Editing a helical minibinder against a plant NYN domain

The starting design is an 80-residue helical minibinder that lays its first two helices against an NYN domain-containing protein from Pentapetalae. Its structures and binding outcomes, like those of every variant, are computed and have not been tested experimentally.

Target sequence: MAEAPYMTAKTSVWWDIESCQIPRGFDAYGIAQNIGSALEKMNYCGPISIYAYGDVSRIPPTIQHALYSTGIALNHVPAGVKDASDKKILVDMLLRAVDIPAPATFMLISGDIDFSNALQQLRVRRYNIIFAQPQEGSALLVHAARTVWLWTSPLSWRKPSHTKRKLTTCFQ

Starting design: SDEAEAAKRSRLDLVRLAFDIADERDKGSDDRAERRKIYRDLWESLKRLASDGDFDSPEVRRERDAIFRKFERKFLEDLA

Co-folded model of the target and the binder:
Amino acid sequence: MAEAPYMTAKTSVWWDIESCQIPRGFDAYGIAQNIGSALEKMNYCGPISIYAYGDVSRIPPTIQHALYSTGIALNHVPAGVKDASDKKILVDMLLRAVDIPAPATFMLISGDIDFSNALQQLRVRRYNIIFAQPQEGSALLVHAARTVWLWTSPLSWRKPSHTKRKLTTCFQ
Amino acid sequence: SDEAEAAKRSRLDLVRLAFDIADERDKGSDDRAERRKIYRDLWESLKRLASDGDFDSPEVRRERDAIFRKFERKFLEDLA
């Protein structure tokens, strides 16, 4: 659940499509709404911006259109370049923090990661970090993030287990 | 004021961290064209930050100028 300074703060969502792929058969027109609904259920009710990253040449045009028409900005990152999306997302997040003063929330949707130093630097500056992963992530990412969600099929995200208070499903 | 200077220093530190991440070359193959796009974004962000107002402390001005020279060199090298 969001603490008071973050309840109305801007939430910026940074989505690595390569490591957190759209589930087979899922309606891409519903992704932005599901992310927004999951955020609202956790009391993140401020304005939302969603940035997606992936190789545009490998994303079907119908999916590109669905993302565009629902307000998700798609940024090209060439496939086959190791860690290229990680670098691009991380740099873009840090440069957004230069322009967006805290308190603000950054939600990172990624399964692949050397983000831990950058996330710690954002945390010490009072940026709130939500991390959604395709599976349980590394211990370093869990320590850097305030809240960890499972992306396991985000559209049927699992409820958090009571035995792991840091894990939150985005549901349904 | 001390609060204004601390805020400028904190923003400069974020730009420096972004530069260090972009300049990291130890993670396998590195797409030079894509890295060049990242440096362009960093350069433009640094230019915007540098034009936002006076840096009152000599210490903060030196840091800004050092970052600016480092980015300028990298930006020009990757454009060549």

The site centres on a target helix that exposes hydrophobic side chains. From the binder's first helix, L14, V15, L17, A18 and I21 cover target L90, L94, A97 and V98, while I38, L42 and S45 from the second meet target V91 and L95. Around this patch, binder S10 and D13 engage target R125, binder D41 pairs with target K88, and binder R48 with target D99.

Each trial edits the parent sequence, meaning the best design so far, and is compared with it. Edited residues always belong to the binder, and the partners they contact belong to the target.

Trial 1, D13->S + A18->F + E34->M, ranks far worse, with no reliable bound arrangement. In the parent sequence, D13 forms a salt bridge with R125, A18 rests on L94 and E34 on P78. Serine gives up the charge, and a phenyl ring may not fit where a methyl group sat, but the effects cannot be separated.

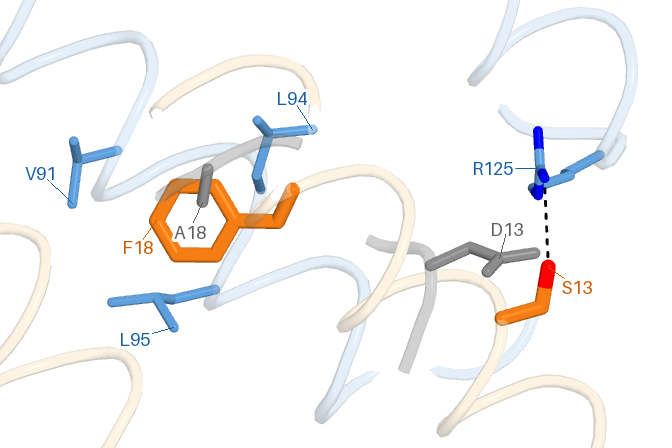
A18->F and D13->S are shown by target V91, L94, L95 and R125, with old side chains gray, new ones orange and target residues blue. Throughout, dashed lines are the polar contacts of just the one model drawn; only those that persist from model to model count as bonds in the text.

Trial 2, S45->A + A66->E + L76->M, is predicted to improve binding and becomes the parent sequence. Alanine keeps serine's contact with L95, while the other edits, in the third helix, make no lasting target contact. Binder L17 gains A118, and binder I38 gains K87. Alanine favors helices and suits a leucine neighbour, which may contribute.

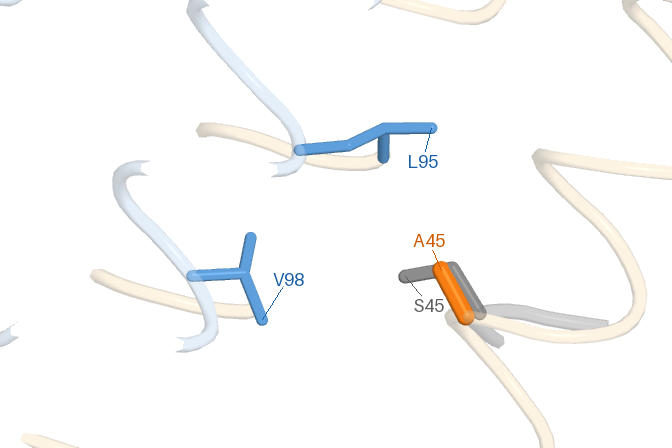
S45->A is shown beside target L95 and V98.

Trial 3, L14->Y + E34->K + L42->F + A45->S, ranks far worse and leaves the binder's placement uncertain. L14 had nestled among A97, V98 and R125, and L42 lay against L95. Aromatic rings may crowd both places, although the charge reversal beside P78 and the restored serine could also matter.

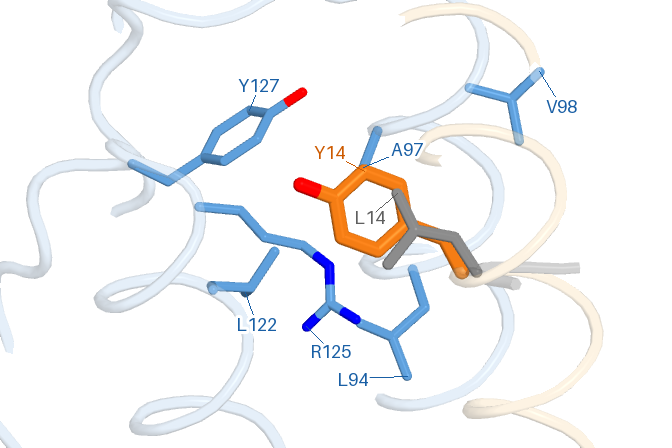
L14->Y is shown among target L94, A97, V98, L122, R125 and Y127.

In trial 4, L14->K + L17->Y + K27->V + I38->F is predicted to impair binding severely, and no dependable complex emerges. Lysine brings positive charge to a largely hydrophobic spot beside R125, and valine cannot keep K27's salt bridge to D114. Rings also replace the aliphatic side chains covering L94 and V91.

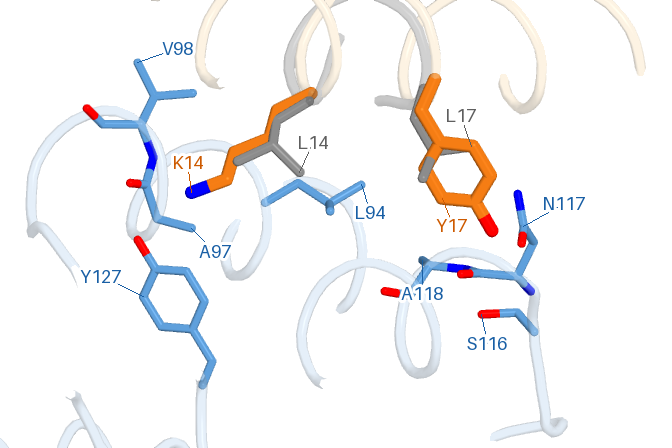
L14->K and L17->Y, overlaid on the parent pose, appear near target L94, A97, V98 and A118.

Trial 5 combines A18->K + E24->R + I38->L and ranks far worse, without a trustworthy pose. A long, charged side chain replaces the alanine against L94, and the position whose backbone hydrogen-bonds to K87 turns positive. Either seems more disruptive than exchanging isoleucine for leucine over V91.

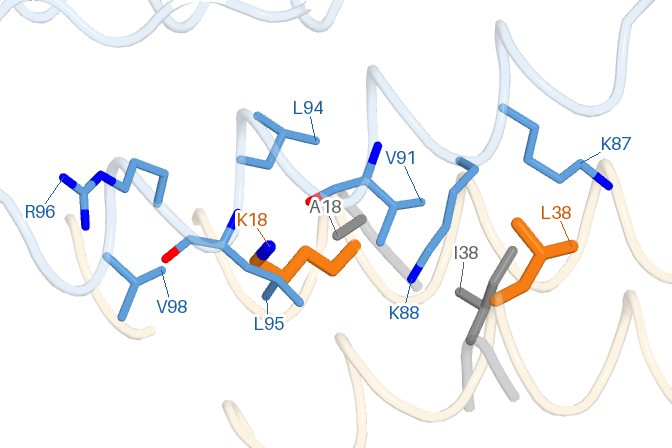
I38->L and A18->K, overlaid on the parent pose, appear near target K87, K88, V91, L94 and L95.

Trial 6, D13->Q + E34->I + I38->L + D41->E, ranks better, and all four edits are carried forward. D13 had come to only graze R125, whereas glutamine hydrogen-bonds to it. I34 extends the P78 contact to V81 and A84, plausibly because a hydrophobic side chain suits these neighbours. L38 keeps K88 and V91, while binder I21 picks up K87. E41 preserves both the K88 salt bridge and the like-charge approach to D92. The presence of L38 here suggests that trial 5 suffered from its other edits.

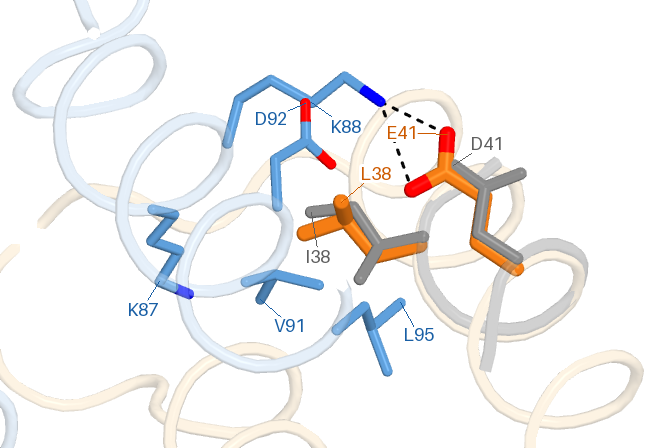
I38->L and D41->E are shown with target K87, K88, V91, D92 and L95.

With L14->S + V15->Y + S29->Y + E41->S, trial 7 ranks far worse, and the docking becomes unreliable. The serines remove hydrophobic bulk from A97 and V98 and the charge that paired with K88. Tyrosines replace a valine that only brushed L95 and V98 and a loop serine hydrogen-bonded to the K82 backbone.

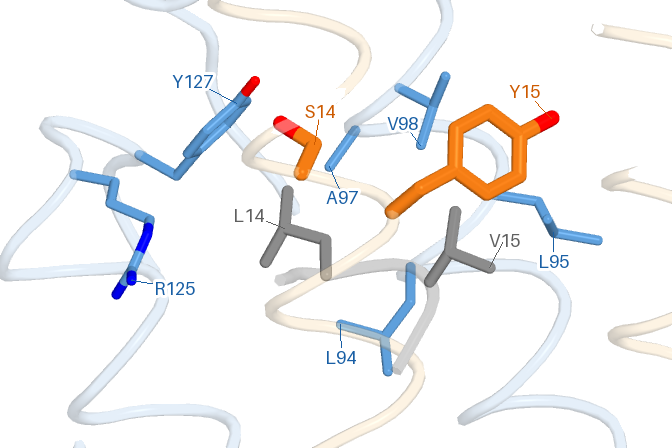
L14->S and V15->Y are shown near target L94, L95, A97, V98 and R125.

Trial 8, L14->M + E41->K + R48->I, leaves predicted binding about unchanged, so the parent sequence stays. Methionine retains A97 and R125 but loses V98. K41 trades the K88 salt bridge for one with D92 and also lies against L95, while I48 abandons D99. Gains may offset losses, but position 41 apparently accepts either charge.

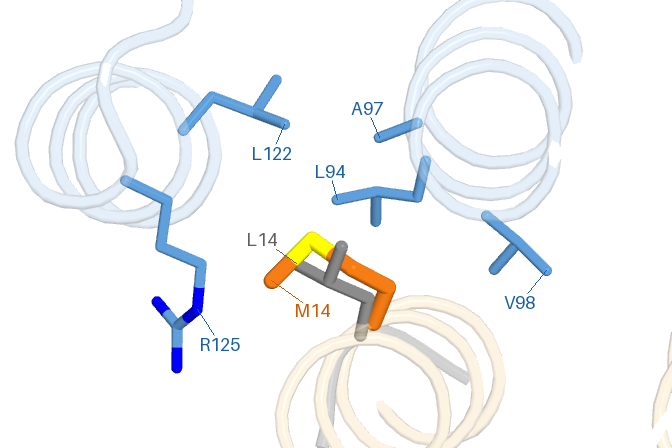
L14->M is shown among target L94, A97, V98, L122 and R125.

Trial 9, A18->L + L42->M + L49->M, is predicted to impair binding greatly. L18 adds L95 to alanine's contacts with V91 and L94, but the binder shifts. M42 no longer holds V91 and L95, nor M49 V98, and contacts with K87 and V81 disappear, despite a new salt bridge from binder R11 to D99. The larger residue at 18 may wedge the surfaces apart.

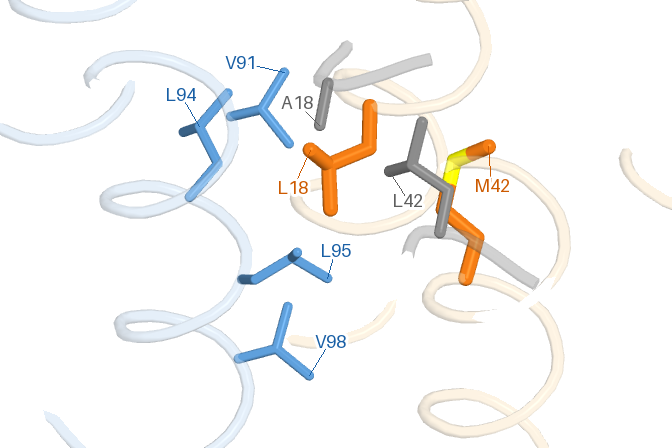
A18->L and L42->M are shown against target V91, L94, L95 and V98.

For trial 10, R11->A + A18->V + L38->A, the ranking is far worse and the binding geometry unresolved. R11 had touched V98 and hydrogen-bonded to its backbone, and L38 had covered K88 and V91. Alanine offers little reach at either place, while branched valine may crowd V91 and L94.

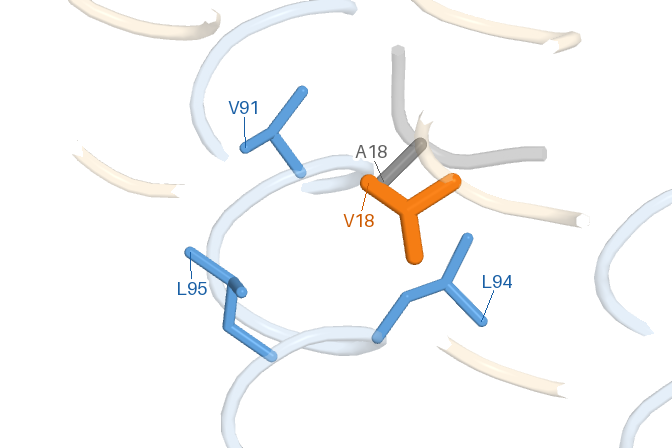
A18->V is shown facing target V91, L94 and L95.

Trial 11, A22->G + E24->D + G28->Q, ranks worse. The backbone hydrogen bond from position 24 to K87 fades to a glancing contact, G22 remains marginal at V91, and Q28 loses glycine's slight touch on K82. The binder also releases V81. Glycine and aspartate are poor helix formers and may loosen this end of the first helix.

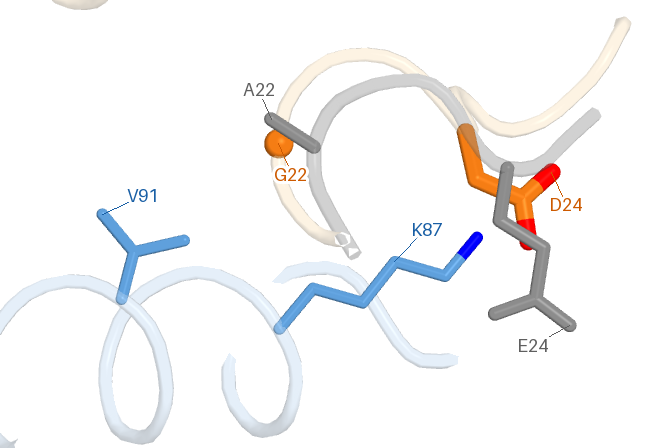
E24->D and A22->G are shown near target K87 and V91.

The edits of trial 12, S10->D + L14->T + R48->K, are predicted to impair binding sharply, yielding no credible pose. Aspartate and lysine could in principle still pair with R125 and D99, as their predecessors did. Suspicion therefore falls on threonine, which is shorter and more polar than the leucine against A97 and V98.

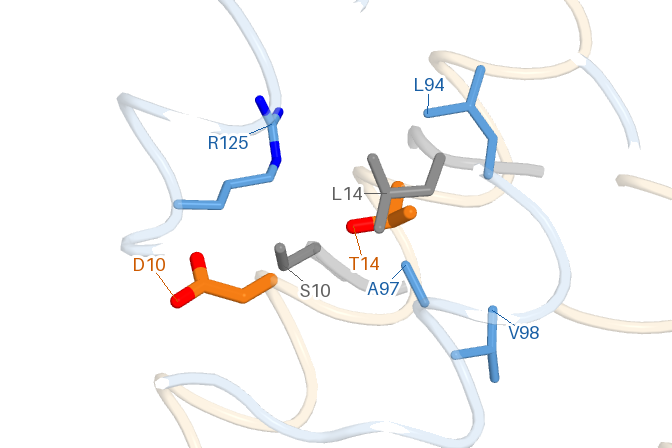
L14->T and S10->D are shown by target L94, A97, V98 and R125.

Trial 13, R11->Q + L17->P + L38->R + E41->L, ranks far worse, with the binder's position undetermined. Proline probably distorts the helix where L17 met L94 and Q121. Arginine puts positive charge beside K88 just as that residue loses its partner E41, and glutamine may not reproduce R11's bond to the V98 backbone.

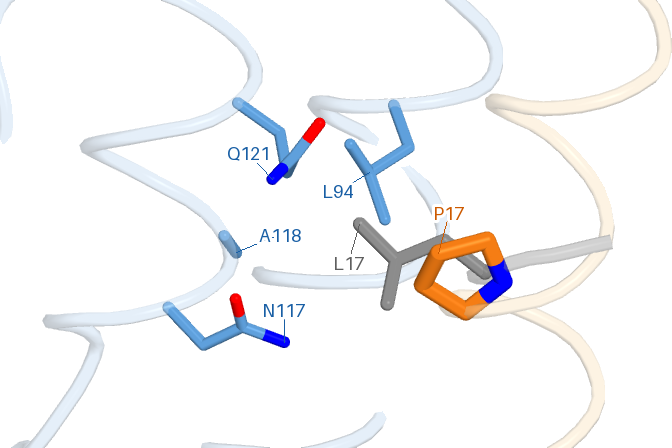
L17->P, overlaid on the parent pose, appears near target L94, N117, A118 and Q121.

In trial 14, R25->L + S29->I + A80->Q is predicted to improve binding, giving a new parent sequence. R25 had no persistent partner, whereas leucine settles against A84, K87 and K88, presumably using the hydrocarbon stems of the lysines without repelling their charges. I29 gives up serine's hydrogen bonds to K82 and K87 and only skims P78, and Q80 makes no stable contact. L25 is the likeliest contributor, though it is not tested alone.

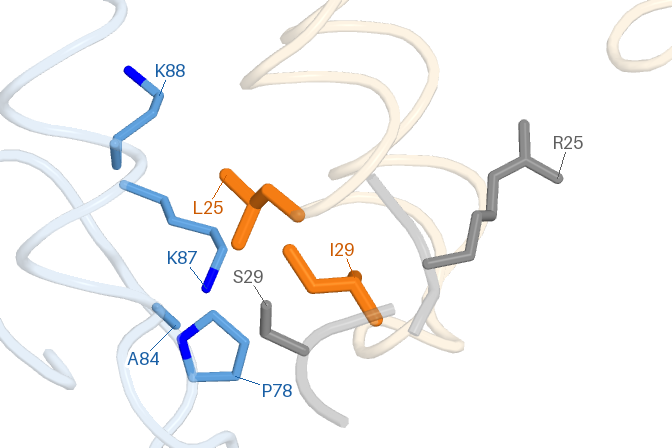
S29->I and R25->L are shown near target P78, A84, K87 and K88, with the old binder overlaid on the new pose.

Trial 15, L17->M + E41->V + L42->A, ranks far worse. M17 keeps L94 and Q121 but loses A118, and V41 exchanges the K88 salt bridge for contact with L95. A42 still touches L95, with much less side chain. Thinner packing and the lost charge pair may together account for the drop.

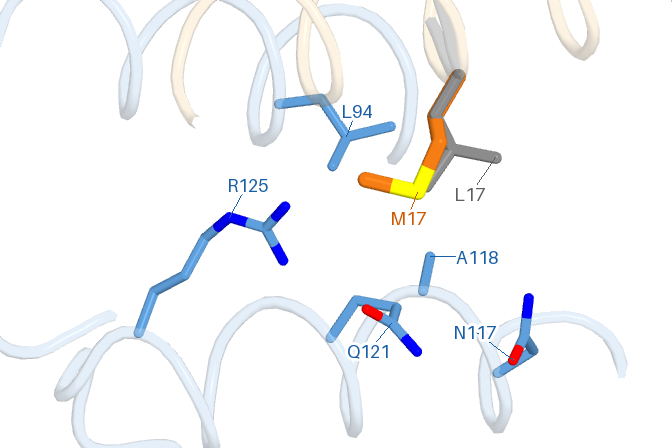
L17->M is shown with target L94, N117, A118, Q121 and R125.

In trial 16, L14->W + L17->N + I21->L + E24->A ranks far worse, and no convincing complex forms. Tryptophan may overfill the space by A97 and V98, while asparagine sets a polar amide against L94 and A118. The other edits reshape the side chains lying on K87 and V91.

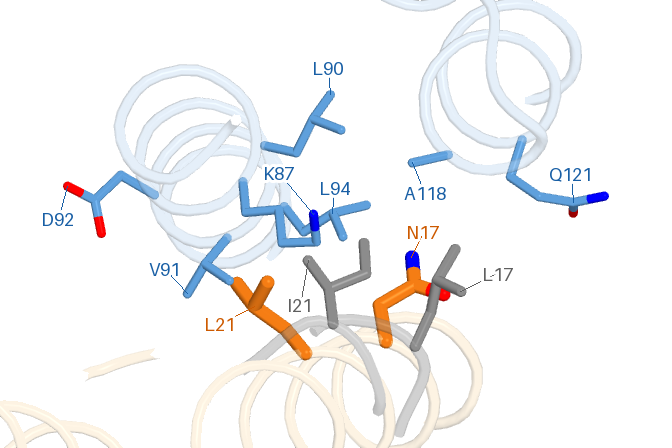
I21->L and L17->N, overlaid on the parent pose, appear near target K87, L90, V91, L94 and A118.

Trial 17, L17->Y + L25->K + E41->A, is predicted to impair binding. Tyrosine keeps Q121 but loses L94 and A118. K25 scarcely reaches K87, consistent with repulsion where leucine had packed, and A41 forfeits the K88 salt bridge. Binder A18 also loses V91 and L95.

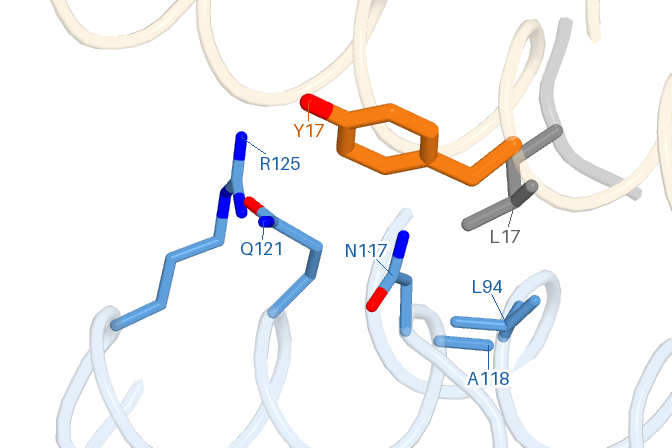
L17->Y is shown with target L94, N117, A118, Q121 and R125.

The best design overall is that of trial 14, which ranks far better than the start and has a confidently predicted interface. It carries D13->Q + R25->L + S29->I + E34->I + I38->L + D41->E + S45->A + A66->E + L76->M + A80->Q.

Final design: SDEAEAAKRSRLQLVRLAFDIADELDKGIDDRAIRRKLYRELWEALKRLASDGDFDSPEVRRERDEIFRKFERKFMEDLQ

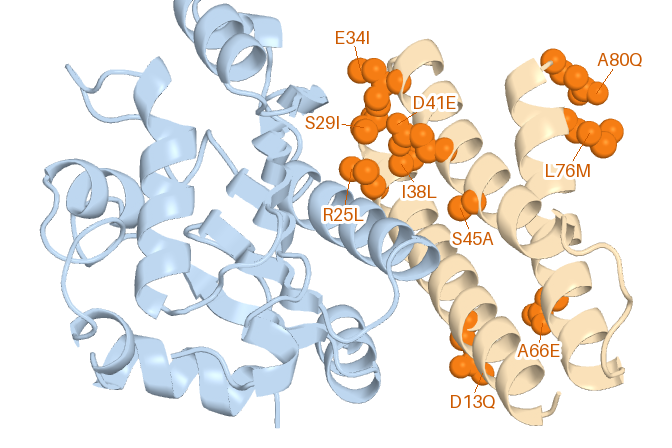
The final complex is shown with the target pale blue, the binder pale orange and side chains that differ from the start as orange spheres.

Because the edits come in groups, preferences at single positions remain inferences. The predictions favor closely fitted aliphatic side chains over target V91, L94, L95, A97 and V98: leucine at binder positions 14, 17 and 42, isoleucine at 21, and a small alanine at 18, where every larger replacement accompanies a much worse ranking. Methionine appears tolerable at 14. They also favor extending this hydrophobic surface, with binder L25 and L38 along the target's K87 and K88 region and binder I34 by target H76 and P78.

At the rim, the predictions favor hydrogen-bonding side chains at binder 10 and 13 for target R125, and a charged residue at binder 41 for target K88 or D92. Binder R48 pairs with target D99 but may be dispensable. They disfavor aromatic, charged or small polar replacements in the central patch, helix-weakening residues in the first helix, and positive charge at binder 24, 25 or 38, facing the target's lysines.